The target is the ferrous iron transporter FeoA-like domain-containing protein from the Terrabacteria group.

Target sequence: MTLDELPRSGRAMVTGLDASGAARRRLMDLGVLPGVEVTAEGTSPLGDPTAYRVRDTVIALRRVQARGIHVVLWGER

Starting binder: SISKEMIAYALGVIFDEIKKNNLEEGDKILVVYKGSKETLLVEITKAKEKIDPETKKPWYRFTFLITNLKTGKPKTVIADIDIVQ

Predicted complex (target, then binder):
Amino acid sequence: MTLDELPRSGRAMVTGLDASGAARRRLMDLGVLPGVEVTAEGTSPLGDPTAYRVRDTVIALRRVQARGIHVVLWGER
Amino acid sequence: SISKEMIAYALGVIFDEIKKNNLEEGDKILVVYKGSKETLLVEITKAKEKIDPETKKPWYRFTFLITNLKTGKPKTVIADIDIVQ
């Protein structure tokens, strides 16, 4: 599944990124790496962006960014 | 306190304002949250321009500080925005 499909308060582990080059490095610099837990914290009523918690940081991603991040639901380890 | 719903609402507003008005570091907006009538101050505390060494295109990393003015409790959010999009 992709990160944009994660329901509010959902927890997931990142498995991969579709982005390449600069876009990929920007996500990784924010802490979005394979194996890292991400929690969905809520989506703007305007439809974008969504707030995600990655470790101790809250980041805001638009749907077009989040749909390029592959995840699996956290808690089946 | 500031709820996840208030934060999400404020983020939607500041994202839109940045695209419309090219807001910069030090700029701030006031957002009135519909449900509680609470006023949220959204401040751009950092706006770091970066150049991708491969594409040579600029992008900005914004740090937002979102404060419920009634309670004074802040929340920090980080976002990358391509202003030229």

All structures and binding changes described here are computed predictions, not laboratory measurements.

Would A8S+L11Y+W59E be a gain or a loss for predicted binding? In the binder's helix, Ala8 rests on target Gly42 and Thr43, and Leu11 on target Pro49 and Ala60; in its third strand, Trp59 meets target Arg26. A large predicted loss. No reliable complex emerges, perhaps through crowding or lost hydrophobic contact, though no single mutation in this trial can be blamed.

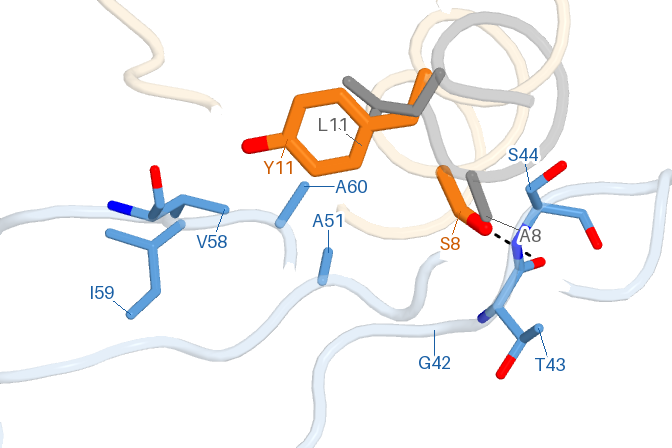
L11Y+A8S near target Gly42, Thr43 and Ala60, with old side chains gray, new ones orange and target residues blue. Each close-up shows one of several predicted models, with close polar atoms joined by dashes; the text goes by what most predictions agree on, which may be fewer bonds.

Should we expect A8K+G12E+N68D to boost binding? Binder Ala8 sits against target Gly42 and Thr43, binder Gly12 grazes the target's Ser44–Pro49 loop, and binder Asn68 has no lasting contact. No, expect a steep decline. The binder cannot be confidently placed; long, charged side chains may not fit at 8 and 12.

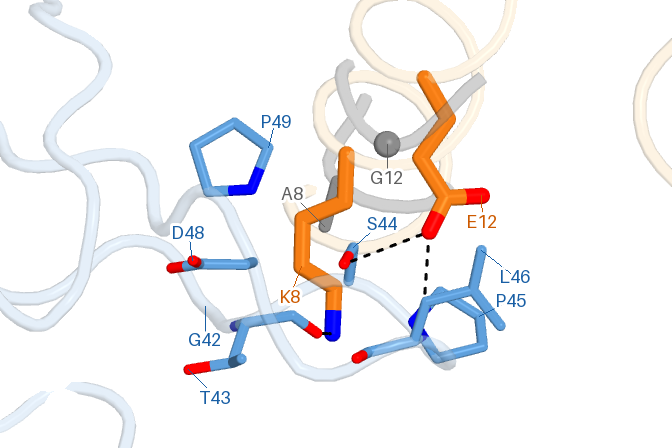
A8K+G12E beside target Gly42, Thr43, Ser44 and Pro49.

Which direction does computed binding move with K19E, at a binder helix position with no stable target contact? Upward, in the prediction. Glu19 forms a salt bridge with target Arg62, and offering that arginine an opposite charge probably explains the gain. This variant becomes the incumbent, the design on which subsequent mutations are made.

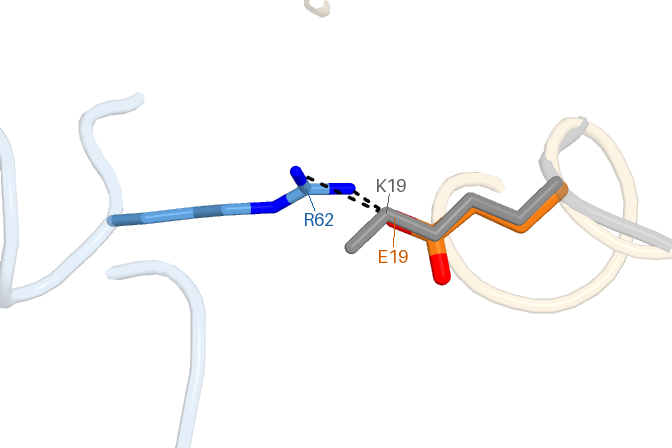
K19E beside target Arg62.

If you are deciding whether to order K4P+F15Y+D80E, is it predicted to bind better or worse than the incumbent? Binder Lys4 touches target Glu41, Phe15 lies against target Pro49, Ala60 and Arg62, and Asp80 pairs with target Arg26. Far worse, by prediction. No dependable arrangement appears; proline may disturb the helix, or either enlarged side chain may fit poorly.

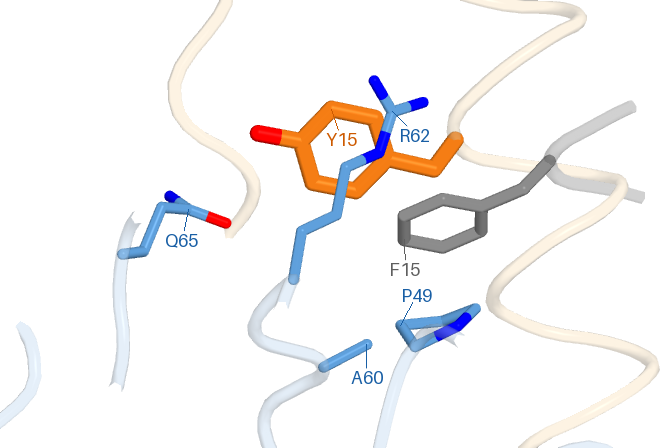
F15Y among target Pro49, Ala60, Arg62 and Gln65.

Does G12R+P53Y+I78Y help or hurt? Binder Gly12 skims the target's Ser44–Pro49 loop, Pro53 touches target Ala22, and Ile78 contacts target Thr57 while pairing backbones with Val58 and Ala60. It is predicted to hurt badly. The binder's placement becomes uncertain, plausibly because all three mutations add bulk.

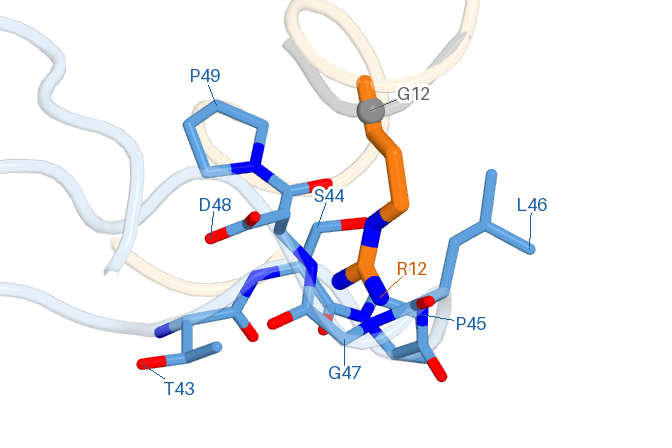
G12R, with the variant laid onto the earlier design's pose, beside target Thr43 through Pro49.

Is R61I a gain or a loss? From the binder's third strand, Arg61 hydrogen-bonds to the target's Arg26 backbone, forms a salt bridge with its Asp29 and touches its Leu30. A large computed loss. No convincing complex remains, probably because isoleucine supplies neither the charge nor the hydrogen bond.

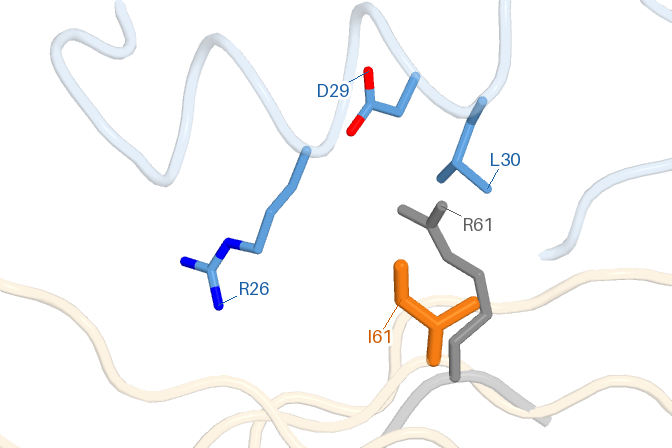
R61I facing target Arg26, Asp29 and Leu30.

Should we expect a boost from R61V, replacing that same partner of target Arg26, Asp29 and Leu30? No, expect a sharp decline. Again the binder finds no clear position, suggesting that a short hydrophobic group cannot replace arginine's reach and polar tip.

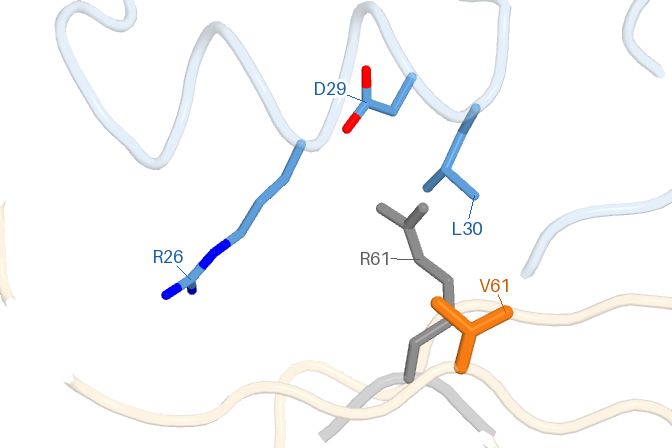
R61V facing target Arg26, Asp29 and Leu30.

Which way does modelled binding move with K4D, where the binder's lysine leans on target Glu41? Nowhere; the prediction stays about flat. Asp4 still touches Glu41, bringing like charges together, while binder Lys75 gains a salt bridge to that glutamate. The effects may cancel, and the incumbent stays.

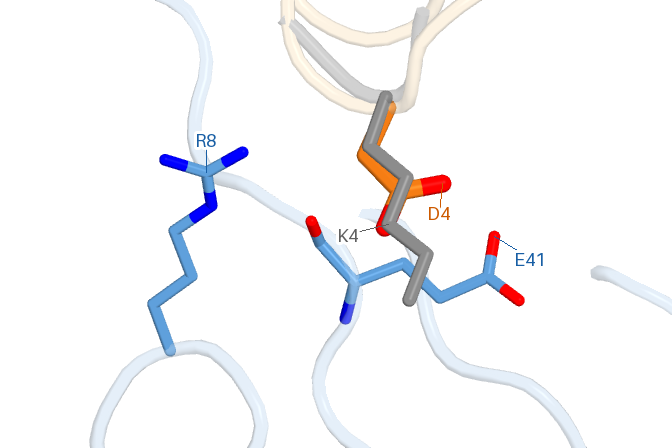
K4D near target Arg8 and Glu41.

Would an I78L variant be expected to bind better or worse? Ile78, in the binder's fourth strand, touches target Thr57 and shares backbone hydrogen bonds with Val58 and Ala60. Neither; modelled binding is about the same, and Ile78 stays. Leucine keeps those contacts and also reaches target Leu30, so strand pairing may matter more than the exact branching.

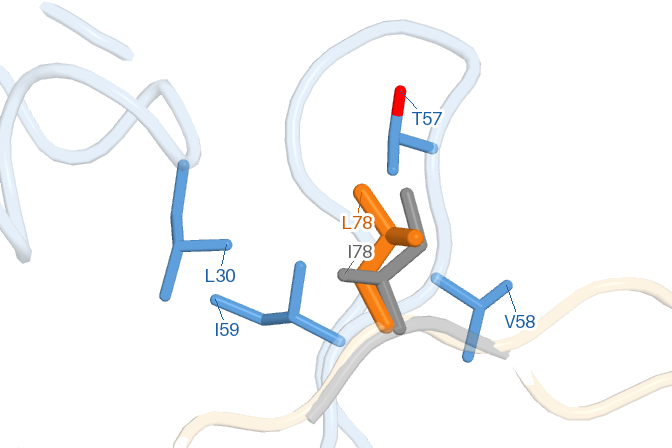
I78L near target Leu30, Thr57, Val58 and Ile59.

Does K4D+E54D+T67I help or hurt? Binder Lys4 touches target Glu41, loop residue Glu54 brushes target Ser20 through Ala22, and third-strand Thr67 has no steady partner. It helps greatly in the prediction, and all three join the incumbent. Asp54 hydrogen-bonds to the target's Ala22 backbone, Ile67 makes no lasting contact, and Asp4 again adjoins target Glu41 as binder Lys75 bridges to it. Since K4D alone is neutral, the gain probably involves one or both of its companions.

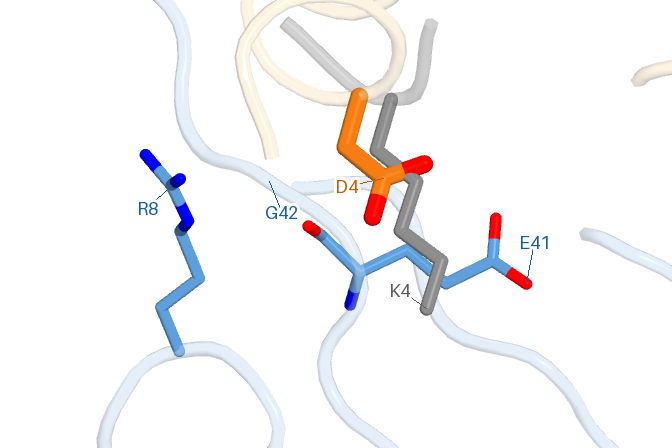
K4D near target Arg8, Glu41 and Gly42.

Would D82E be a gain or a loss, given that Asp82, in the binder's fourth strand, forms a salt bridge with target Arg26? Neither one, as modelled, so Asp82 stays. Glu82 only grazes target Arg62, and binder Asp80 also loses its bridge to Arg26. Binder Asp52 gains one, which may compensate.

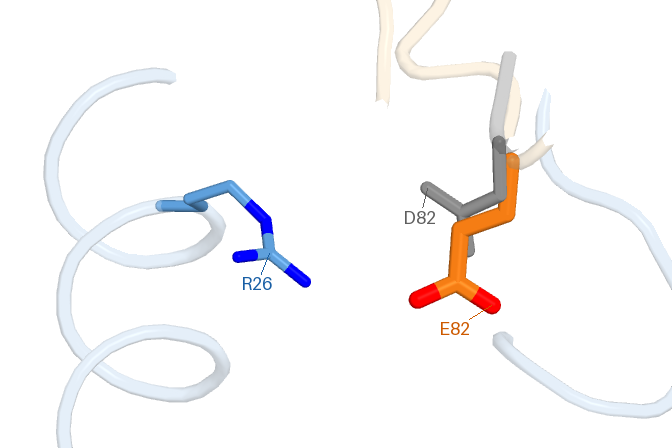
D82E near target Arg26.

Should we expect D4S to boost binding, with binder Asp4 lying against the like-charged target Glu41? No, expect a large decline. Ser4 hydrogen-bonds to Glu41's side chain and backbone, but binder Lys75 loses its salt bridge there. That is at best a partial explanation, since the earlier Lys4 design lacks the bridge at no apparent cost.

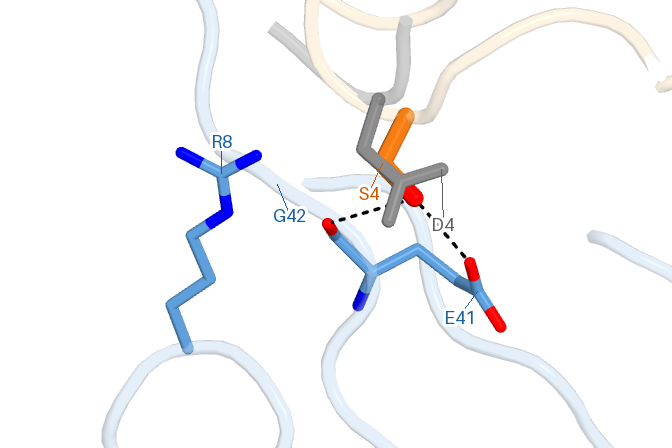
D4S near target Arg8, Glu41 and Gly42.

Which direction does computed binding move with Y9T, where the binder's helix lays a tyrosine on target Pro45? Downward, by prediction. Thr9 scarcely reaches the proline, suggesting that a broad aromatic ring covers this loop better.

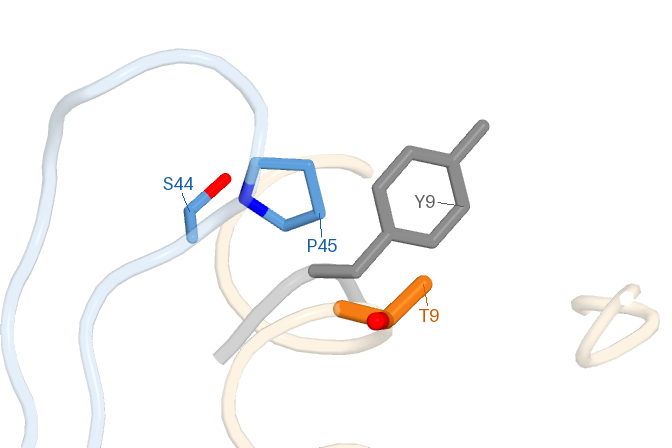
Y9T beside target Ser44 and Pro45.

If you are considering Y33F, which changes a residue of the binder's first strand with no stable target contact, is that variant predicted to bind better or worse? Better; computed binding improves, and Phe33 enters the incumbent. It has no steady contact either, while binder Ala8 loses touch with target Gly42, and Leu11 with target Pro49 and Ala60. The contacts do not explain this gain.

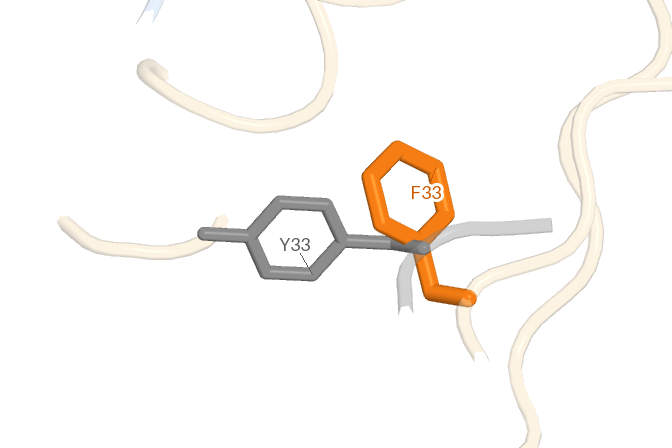
Y33F, with no target residue close enough to be drawn.

Does A8V+D54E+W59Y help or hurt? Binder Ala8 now rests on target Thr43 and Ser44, Asp54 bonds to the target's Ala22 backbone, and Trp59 meets target Arg26. It is computed to hurt severely. Val8 adds contacts with target Gly42 and Pro49, Tyr59 stays on Arg26, and binder Asp52 bridges to that arginine, but Glu54 lacks the backbone bond. That loss may matter, as may crowding at 8 or the smaller ring at 59.

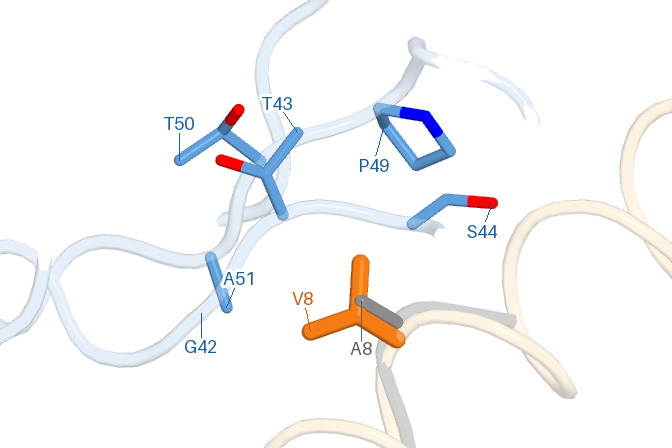
A8V among target Gly42, Thr43, Ser44 and Pro49.

Would D54Y+K75Y+V77I be a gain or a loss? Binder Asp54 bonds to target Ala22; Lys75 bridges to target Glu41 and touches Val58, near Arg53; and binder Val77 lies along target Val58 through Ala60. A large predicted loss. Tyr54 merely brushes target Arg25, Tyr75 trades the salt bridge for a hydrogen bond, and Ile77 keeps valine's partners. The binder's helix gains contacts through Ile7 and Leu11, but its Tyr9 leaves target Pro45 and Leu46. Several of these losses could contribute.

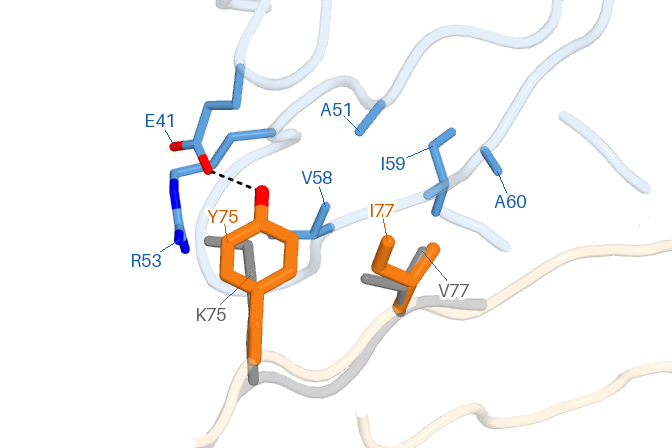
V77I+K75Y near target Glu41, Arg53 and Val58 through Ala60.

The best design overall carries K4D+K19E+Y33F+E54D+T67I and is predicted to bind far better than the start, with a confidently modelled interface.

Final binder: SISDEMIAYALGVIFDEIEKNNLEEGDKILVVFKGSKETLLVEITKAKEKIDPDTKKPWYRFTFLIINLKTGKPKTVIADIDIVQ

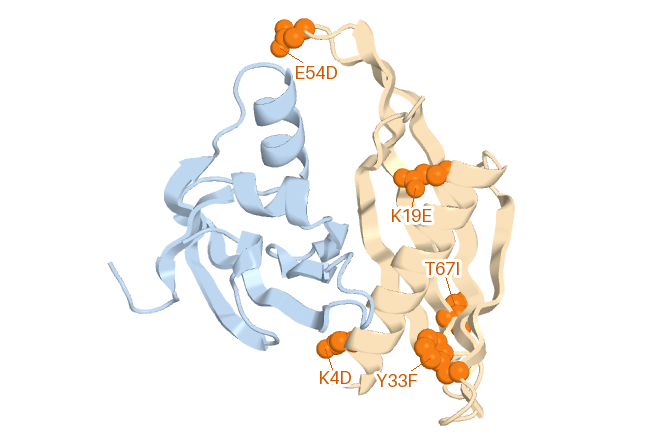
The whole final complex, with the target pale blue, the binder pale orange and side chains that differ from the start as orange spheres.

The predictions favor a binder that pairs a strand with target Val58 through Ala60, using valine at 77 and isoleucine or leucine at 78. Single mutations support arginine at binder position 61 for target Asp29 and the Arg26 backbone, glutamate at 19 for target Arg62, tyrosine at 9 for target Pro45 and, for unclear reasons, phenylalanine at 33. With less certainty, the predictions favor binder Asp54 at the target's Ala22 backbone, binder Asp4 and Lys75 together around target Glu41, and acidic side chains near target Arg26.

They argue against short hydrophobic residues at binder position 61, serine at 4 and threonine at 9. Bulk at 8 and 12, where the helix approaches the target closely, also looks unfavorable, though that evidence comes only from combined mutations.